# Minibinder interface review: Cystatin J

The target was the cystatin domain of Cystatin J from Cyanea capillata.

Target sequence: DEILLTGVEFAVDKYNSDTNSRLIATNVISATVQVVAGFKYNALIELRPRLCVQDPKTKIATCPLRMNLPTKCSF

Starting binder: SHLIEVDLVPDRIRATKKTVTYLVTLSYRVFEVGEDPGEPPVLIDPFTITFIMTVSAADAAGKTRAARRRFRRELRRKLRKAIAAQ

Backbone model:
């Protein structure tokens, strides 16, 4: 699981860098480890823009810098 | 919103008493989820990279937290190096 998380952090950081985006992982939808002649790690993860708090008066969202615990935005 | 599917496959291709060598494949696929329920996610960005990584047999065995941390550190280092080499 720690090895898979290292791969995930890298993939998200690379995608963000390539696309000039600031997505964070907010939910692990699935994660598997296969032990077939070695290990094969797979994860499906939901990414969202940084969590935004919508102002109820204007319906304009603001995006605080607080991050979900399972996600790191930088490596 | 986006989904990312990540595959990480550290295949052992050589092992001695002192070291283990991996052929590591990292792949990811990024999908965009539409606003309509029931619509399948649309693939927007696939990526894959493969590289060689050699670590000590102790780190490969991962029996201590320190060994596992060193393994992850080397994995991260090799990933960055491989990307920089394109």
């Amino acid at each position: 699981d720690e090895i898979l998380l290292t791969g995930v952090e890298f993939a998200v950081d690379k995608y963000n860098s390539d696309t000039n985006s600031r997505l964070i992982a907010t939910n692990v939808i699935s994660a598997t480890v296969q032990v077939v002649a070695g290990f094969k790690y797979n994860a499906l993860i939901e990414l969202r823009p940084r969590l935004c708090v919508q102002d109820p008066k204007t319906k304009i969202a603001t995006c605080p810098l607080r991050m979900n615990l399972p996600t790191k935005c930088s490596f | 919103s986006h989904l990312i599917e990540v595959d990480l496959v550290p295949d052992r291709i050589r092992a001695t008493k002192k070291t283990v060598t991996y052929l590591v494949t990292l792949s990811y696929r990024v999908f965009e989820v539409g606003e309509d329920p029931g619509e399948p996610p649309v693939l927007i960005d696939p990526f894959t990279i493969t590289f060689i990584m050699t670590v000590s047999a102790a780190d490969a065995a991962g029996k201590t937290r320190a060994a596992r941390r060193r393994f992850r550190r080397e994995l991260r280092r090799k990933l960055r190096k491989a990307i920089a080499a394109q």

All structures and binding effects described here were computed, and would need experiments to confirm them.

## The paired strands and the target helix

Isoleucine in place of Glu5, in the binder's first strand, was predicted to destabilize the complex. Glutamate had hydrogen-bonded to target Asn42, whereas isoleucine lay against target Leu44. The nonpolar contact apparently did not repay the lost bond, and the starting design remained the template for further mutations.

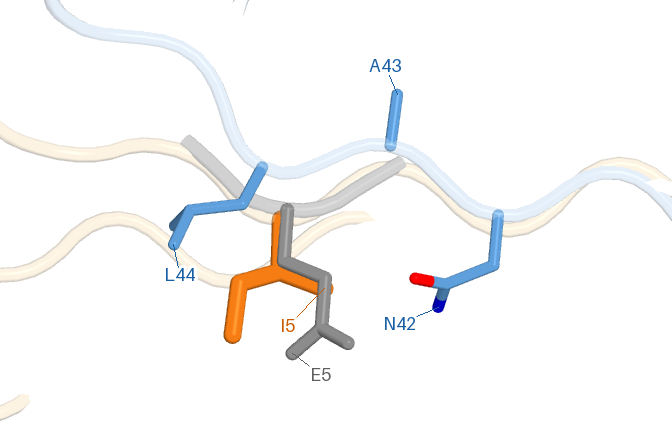
Isoleucine (orange) in place of binder Glu5 (gray), with target Asn42, Ala43 and Leu44 in blue. Here and below, any dashes link polar atoms that lie close in one sampled model; some don't hold up in repeat predictions, and the text doesn't count them.

Introduced into the binder's second helix, valine in place of Leu79 compromised predicted affinity and was dropped. Valine still touched target Phe10, but binder Leu75 and Arg76 lost contact with target Thr6, suggesting that the shorter, beta-branched side chain changed how the helix sat.

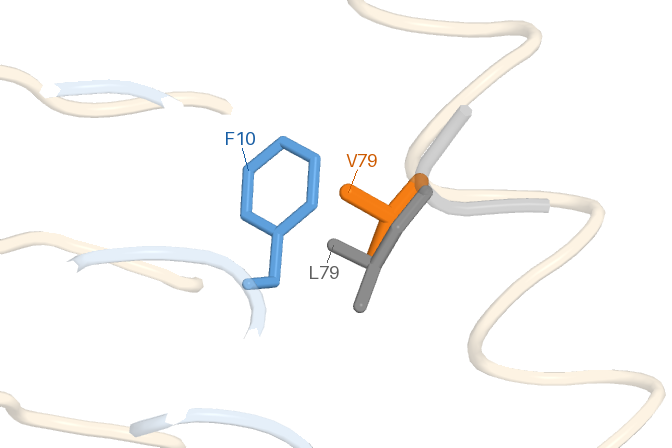
Valine in place of binder Leu79, with target Phe10.

With lysine in place of His2, leucine in place of Pro10 and glutamine in place of Tyr28, modelled recognition of the target roughly equalled that of the template, which was retained. Lysine reached target Tyr15, and leucine formed a backbone hydrogen bond with target Phe39. In the second strand, glutamine lost the tyrosine's contact with target Lys14, so gains and losses may have cancelled.

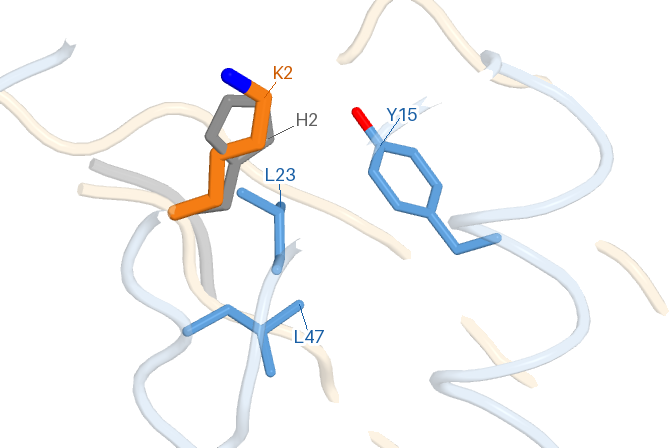
Lysine in place of binder His2, with target Tyr15, Leu23 and Leu47.

The binder next received glutamine in place of Val6, threonine in place of Pro10, phenylalanine in place of Val30 and arginine in place of Phe47, and its predicted affinity fell. Glutamine hydrogen-bonded to the target backbone at Leu4 and Val8, as threonine did at Phe39. Phenylalanine spread from target Tyr15 to Ala11, Val12 and Leu47, while arginine exchanged packing against target Lys14 for a salt bridge to Asp18. Burying polar groups may have cost more than the new bonds returned, but no mutation was isolated, and none was kept.

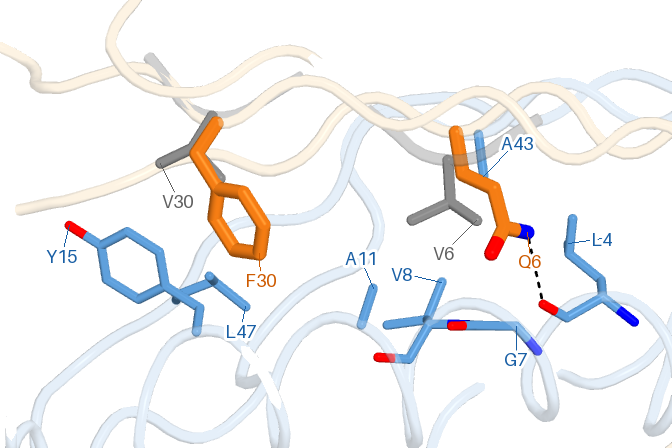
Glutamine in place of binder Val6 and phenylalanine in place of binder Val30, with target residues including Leu4, Val8, Ala11 and Tyr15.

## Around target Ile3, Phe39 and Leu47

Given phenylalanine in place of Pro10, the design was expected to surpass the template in binding, and it became the new template. Proline had touched only target Tyr41. The aromatic ring also met target Ile3 and Phe39, and backbone hydrogen bonds formed between this residue and Phe39 and between binder Arg12 and target Ala37. Proline lacks an amide hydrogen, so replacing it probably extended the strand pairing while the ring covered a hydrophobic patch.

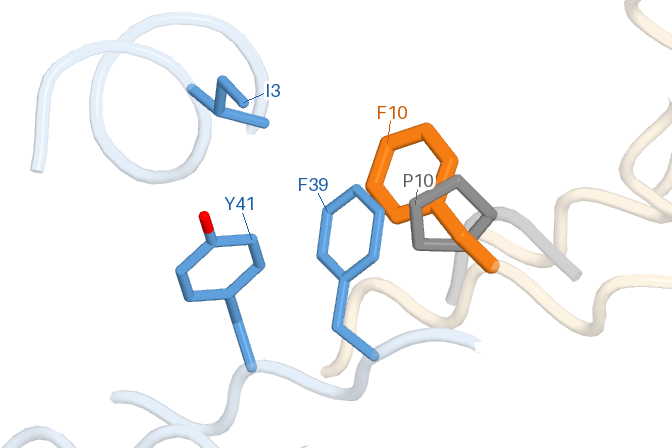
Phenylalanine in place of binder Pro10, with target Ile3, Phe39 and Tyr41.

Phenylalanine in place of Asp7, asparagine in place of Asp45 and tyrosine in place of Leu75 were examined together. Predicted binding was slightly enhanced, and all were carried forward. Phenylalanine rested against target Asn42, which lost its hydrogen bonds to binder positions 5 and 7. Asparagine, in the third strand, stayed against target Tyr15 and removed a negative charge near target Asp18. Tyrosine kept the contact with target Thr6 and hydrogen-bonded to the backbone of target Ile3 and Gly7. The small gain could not be assigned to any one change.

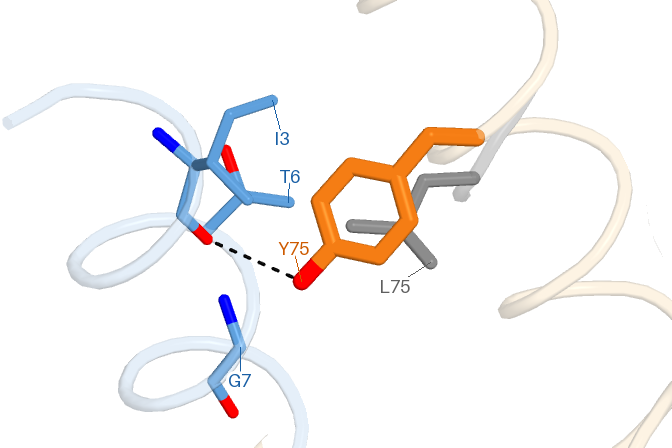
Tyrosine in place of binder Leu75, with target Ile3, Thr6 and Gly7.

Tyrosine in place of His2, glutamate in place of Asp11 and tyrosine in place of Phe31 left the computed stability of the complex essentially unchanged, and the template stood. Binder Tyr2 kept the contact with target Leu23 and the backbone bond to target Leu47, though it no longer packed against the latter. Position 11 only grazed target Ala37, and position 31 made no lasting contact with either side chain.

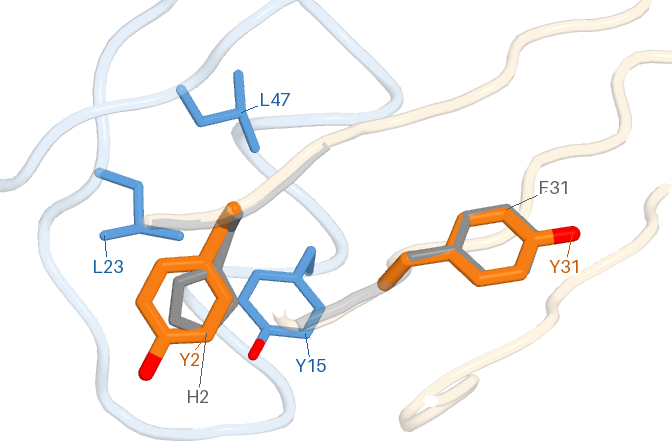
Tyrosines in place of binder His2 and Phe31, with target Tyr15, Leu23 and Leu47.

Introduced alone, tryptophan in place of binder Phe10 lowered predicted affinity and was not kept. It preserved the contacts with target Ile3 and Phe39, but binder Arg12 came away from target Ala37, and binder Tyr22 from target Phe39. The larger ring may have displaced its neighbours, a cost that new contacts elsewhere with target Ser74 and Phe75 apparently did not offset.

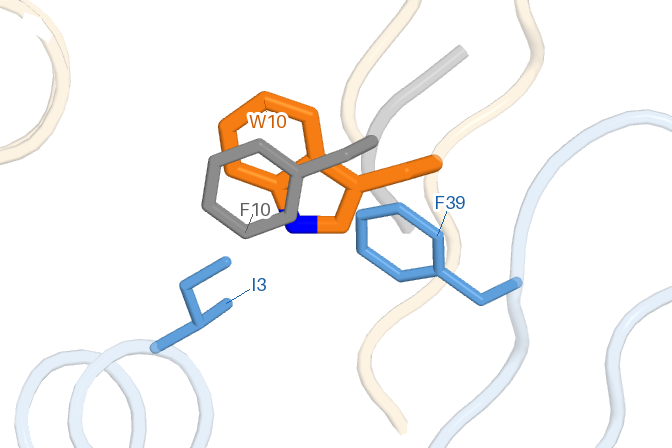
Tryptophan in place of binder Phe10, with target Ile3 and Phe39.

## Along the target helix from Phe10 to Thr19

In the design with phenylalanine in place of Ile4, methionine in place of Leu8, asparagine in place of Tyr22 and methionine in place of Asn45, predicted recognition was far poorer than in the template. Phenylalanine reached target Val12 and Tyr15 but gave up side-chain contact with target Ile45. Binder Met8 added target Leu4 and Gly7, and binder Met45 added target Asp18 and Thr19. Meanwhile, position 22 lost target Phe39 and binder Tyr28 lost target Tyr15. The added reach seemed to come at the expense of existing packing, and the set was discarded.

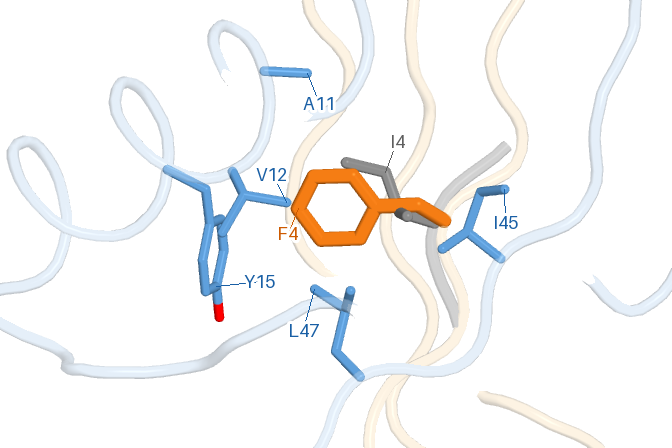
Phenylalanine in place of binder Ile4, with target Ala11, Val12, Tyr15, Ile45 and Leu47.

When the binder took tyrosine in place of His2, aspartate in place of Glu35 and alanine in place of Arg80, its modelled affinity held steady, and the template stayed. Tyrosine again preserved the backbone bond to target Leu47, and loop position 35 had no persistent partner. Alanine touched target Phe10 as arginine had, suggesting that the long side chain was dispensable.

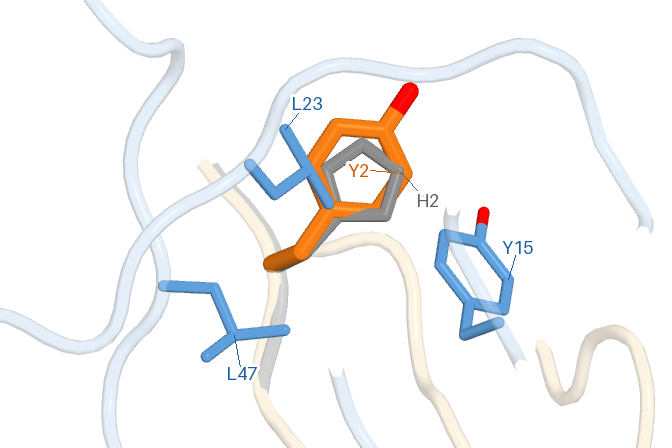
Tyrosine in place of binder His2, with target Tyr15, Leu23 and Leu47.

Given glutamate in place of Asp11, threonine in place of Pro46, valine in place of Ile49 and alanine in place of Arg80, the design was expected to bind better than the template, and replaced it. The contacts did not explain the gain. Position 11 still only brushed target Ala37, position 80 still met target Phe10, and positions 46 and 49 stayed off the interface. Threonine and valine suit beta structure, so a steadier third strand was one possibility.

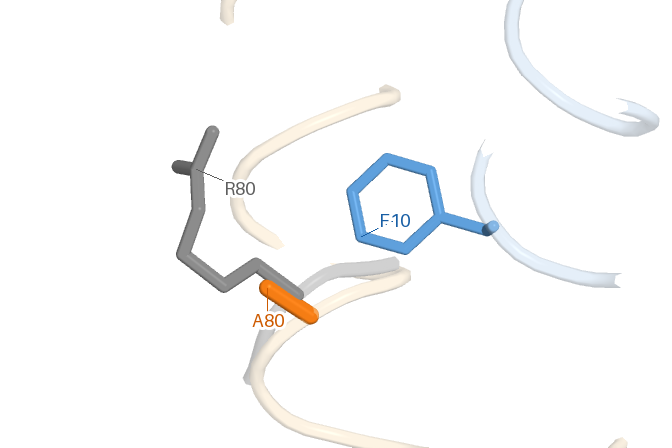
Alanine in place of binder Arg80, with target Phe10.

The next design combined phenylalanine in place of His2, glycine in place of Tyr28 and methionine in place of Leu79. Predicted binding was largely unaffected, and the mutations were not adopted. Positions 2 and 79 kept their partners, while glycine gave up the tyrosine's contacts with target Ala11, Lys14 and Tyr15. Binder Leu26 and Phe47 both gained contact with target Ala11, perhaps compensating for the missing ring.

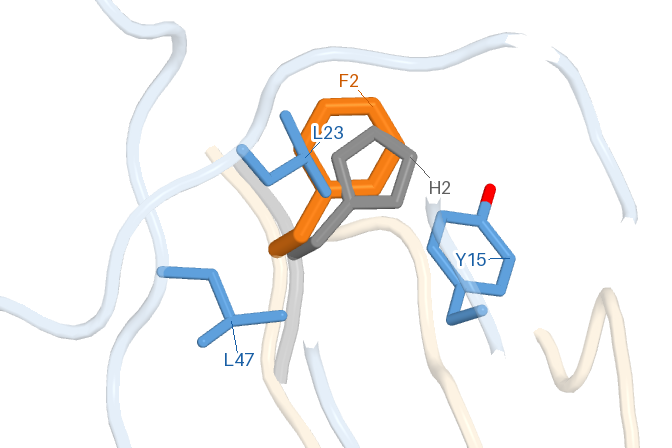
Phenylalanine in place of binder His2, with target Tyr15, Leu23 and Leu47.

## The ends of the target helix

Restoring aspartate in place of Glu11, leucine in place of Tyr75 and arginine in place of Ala80 left the complex about as stable in prediction, so the template was kept. Leucine touched target Thr6 but lacked the tyrosine's hydrogen bonds to target Ile3 and Gly7, and the other restored residues changed no partners. Those bonds therefore seemed inessential. The result also pointed indirectly to binder Thr46 or Val49 as the source of the preceding gain.

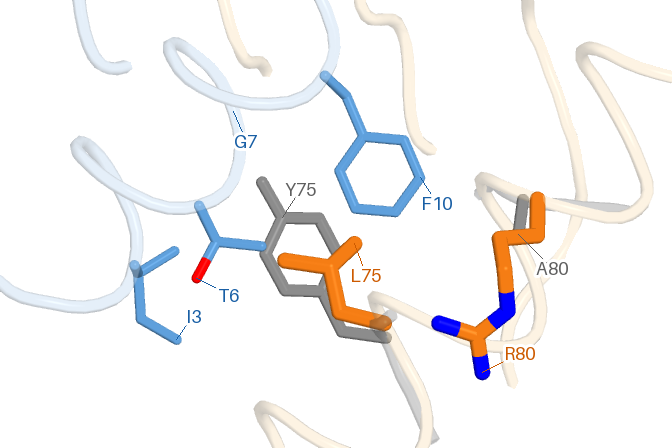
Leucine in place of binder Tyr75 and arginine in place of binder Ala80, with target Ile3, Thr6, Gly7 and Phe10.

Introduced together, phenylalanine in place of Asn45, methionine in place of Phe71 and glutamate in place of Tyr75 severely compromised predicted affinity and were dropped. Phenylalanine extended from target Tyr15 to Asp18 and Thr19, methionine kept target Ile3 but lost Phe39, and glutamate made no stable contact. Binder Leu8 also lost target Ile3. Adding charge and thinning the hydrophobic cover around Ile3 was a plausible cause, although bulk at position 45 could have contributed.

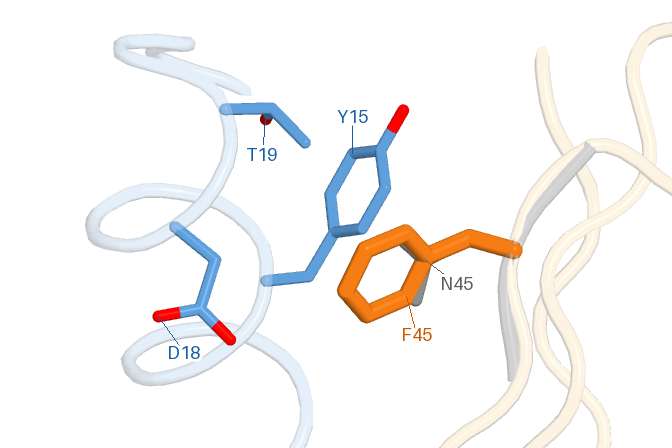
Phenylalanine in place of binder Asn45, with target Tyr15, Asp18 and Thr19.

## Along the binder's first strand

With isoleucine in place of Arg12, computed recognition about matched that of the template, which stayed in use. The backbone bond and packing with target Ala37 survived, and isoleucine also touched target Gly38, while binder Tyr22 lost target Phe39. Position 12 appeared to contribute more through its backbone than its charge.

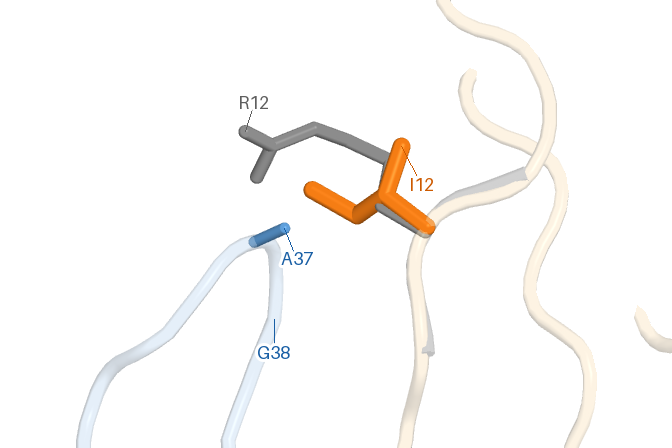
Isoleucine in place of binder Arg12, with target Ala37 and Gly38.

The binder was then given tyrosine in place of Ile4, and its predicted affinity fell sharply. Tyrosine retained target Ala11, Ile45 and Leu47, added Val12 and Tyr15, and hydrogen-bonded to the Ala11 backbone. However, binder His2, Leu3 and Val6 lost their packing against target Leu47, Glu46 and Val8, respectively. The ring was probably too large for this space between the target's helix and strand, and isoleucine was retained.

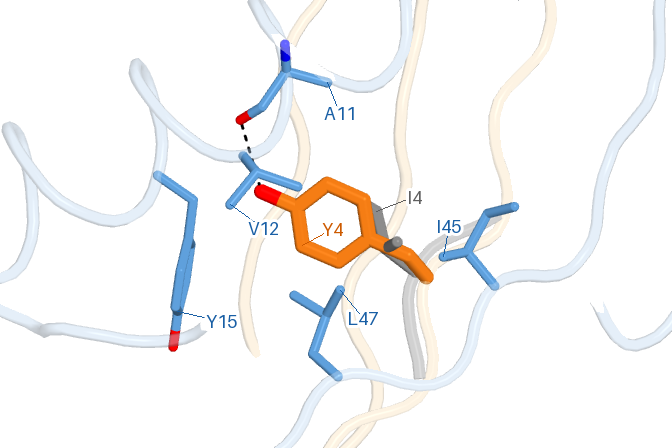
Tyrosine in place of binder Ile4, with target Ala11, Val12, Tyr15, Ile45 and Leu47.

Given aspartate in place of Phe7, proline in place of binder Phe10, aspartate in place of Glu11 and leucine in place of Tyr75, the design was expected to fall far short of the template in binding, and was set aside. Hydrogen bonds to target Asn42 returned, but proline exchanged target Ile3 and Phe39 for Tyr41, and backbone pairing with target Phe39 and Ala37 disappeared. Leucine again lacked the tyrosine's hydrogen bonds. Because the reversions at 11 and 75 had been tolerated earlier, proline was the likeliest cause, with a possible share for position 7.

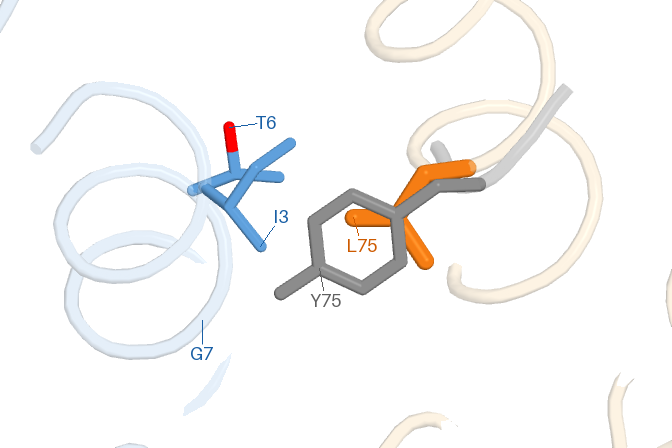
Leucine in place of binder Tyr75, with target Ile3, Thr6 and Gly7.

## The whole interface

The best design differed from the start by Phe7, Phe10, Glu11, Asn45, Thr46, Val49, Tyr75 and Ala80. It was predicted to bind far better than the starting binder, with moderate confidence in the modelled interface.

Final binder: SHLIEVFLVFERIRATKKTVTYLVTLSYRVFEVGEDPGEPPVLINTFTVTFIMTVSAADAAGKTRAARRRFRREYRRKLAKAIAAQ

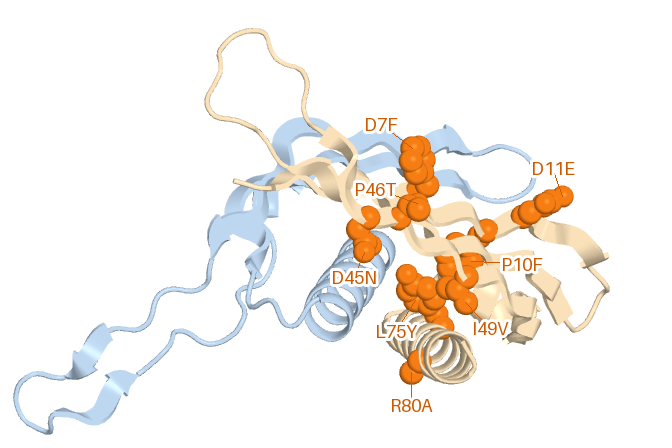
The final complex, with the target in pale blue, the binder in pale orange and side chains that differ from the start as orange spheres.

The predictions favored a first binder strand whose backbone paired with the target from Leu47 to Ala37. Binder position 10 did best with phenylalanine against target Ile3 and Phe39, and position 4 with isoleucine among target Ala11, Ile45 and Leu47. On the starting design, glutamate was preferred to isoleucine at 5, and leucine to valine at 79. Grouped mutations gave weaker support for phenylalanine at 71, tyrosine or leucine at 75, a small neutral residue at 45 and strand-forming residues at 46 and 49. Positions 2, 12 and 80 tolerated the substitutions tried.

The predictions disfavored proline or tryptophan at binder position 10, aromatic rings at 4 and, less certainly, glutamate at 75 or bulk at 45. Larger side chains often gained contacts while their neighbours lost them, so the favored binder covered the target's hydrophobic patches while leaving the strand pairing and nearby packing intact.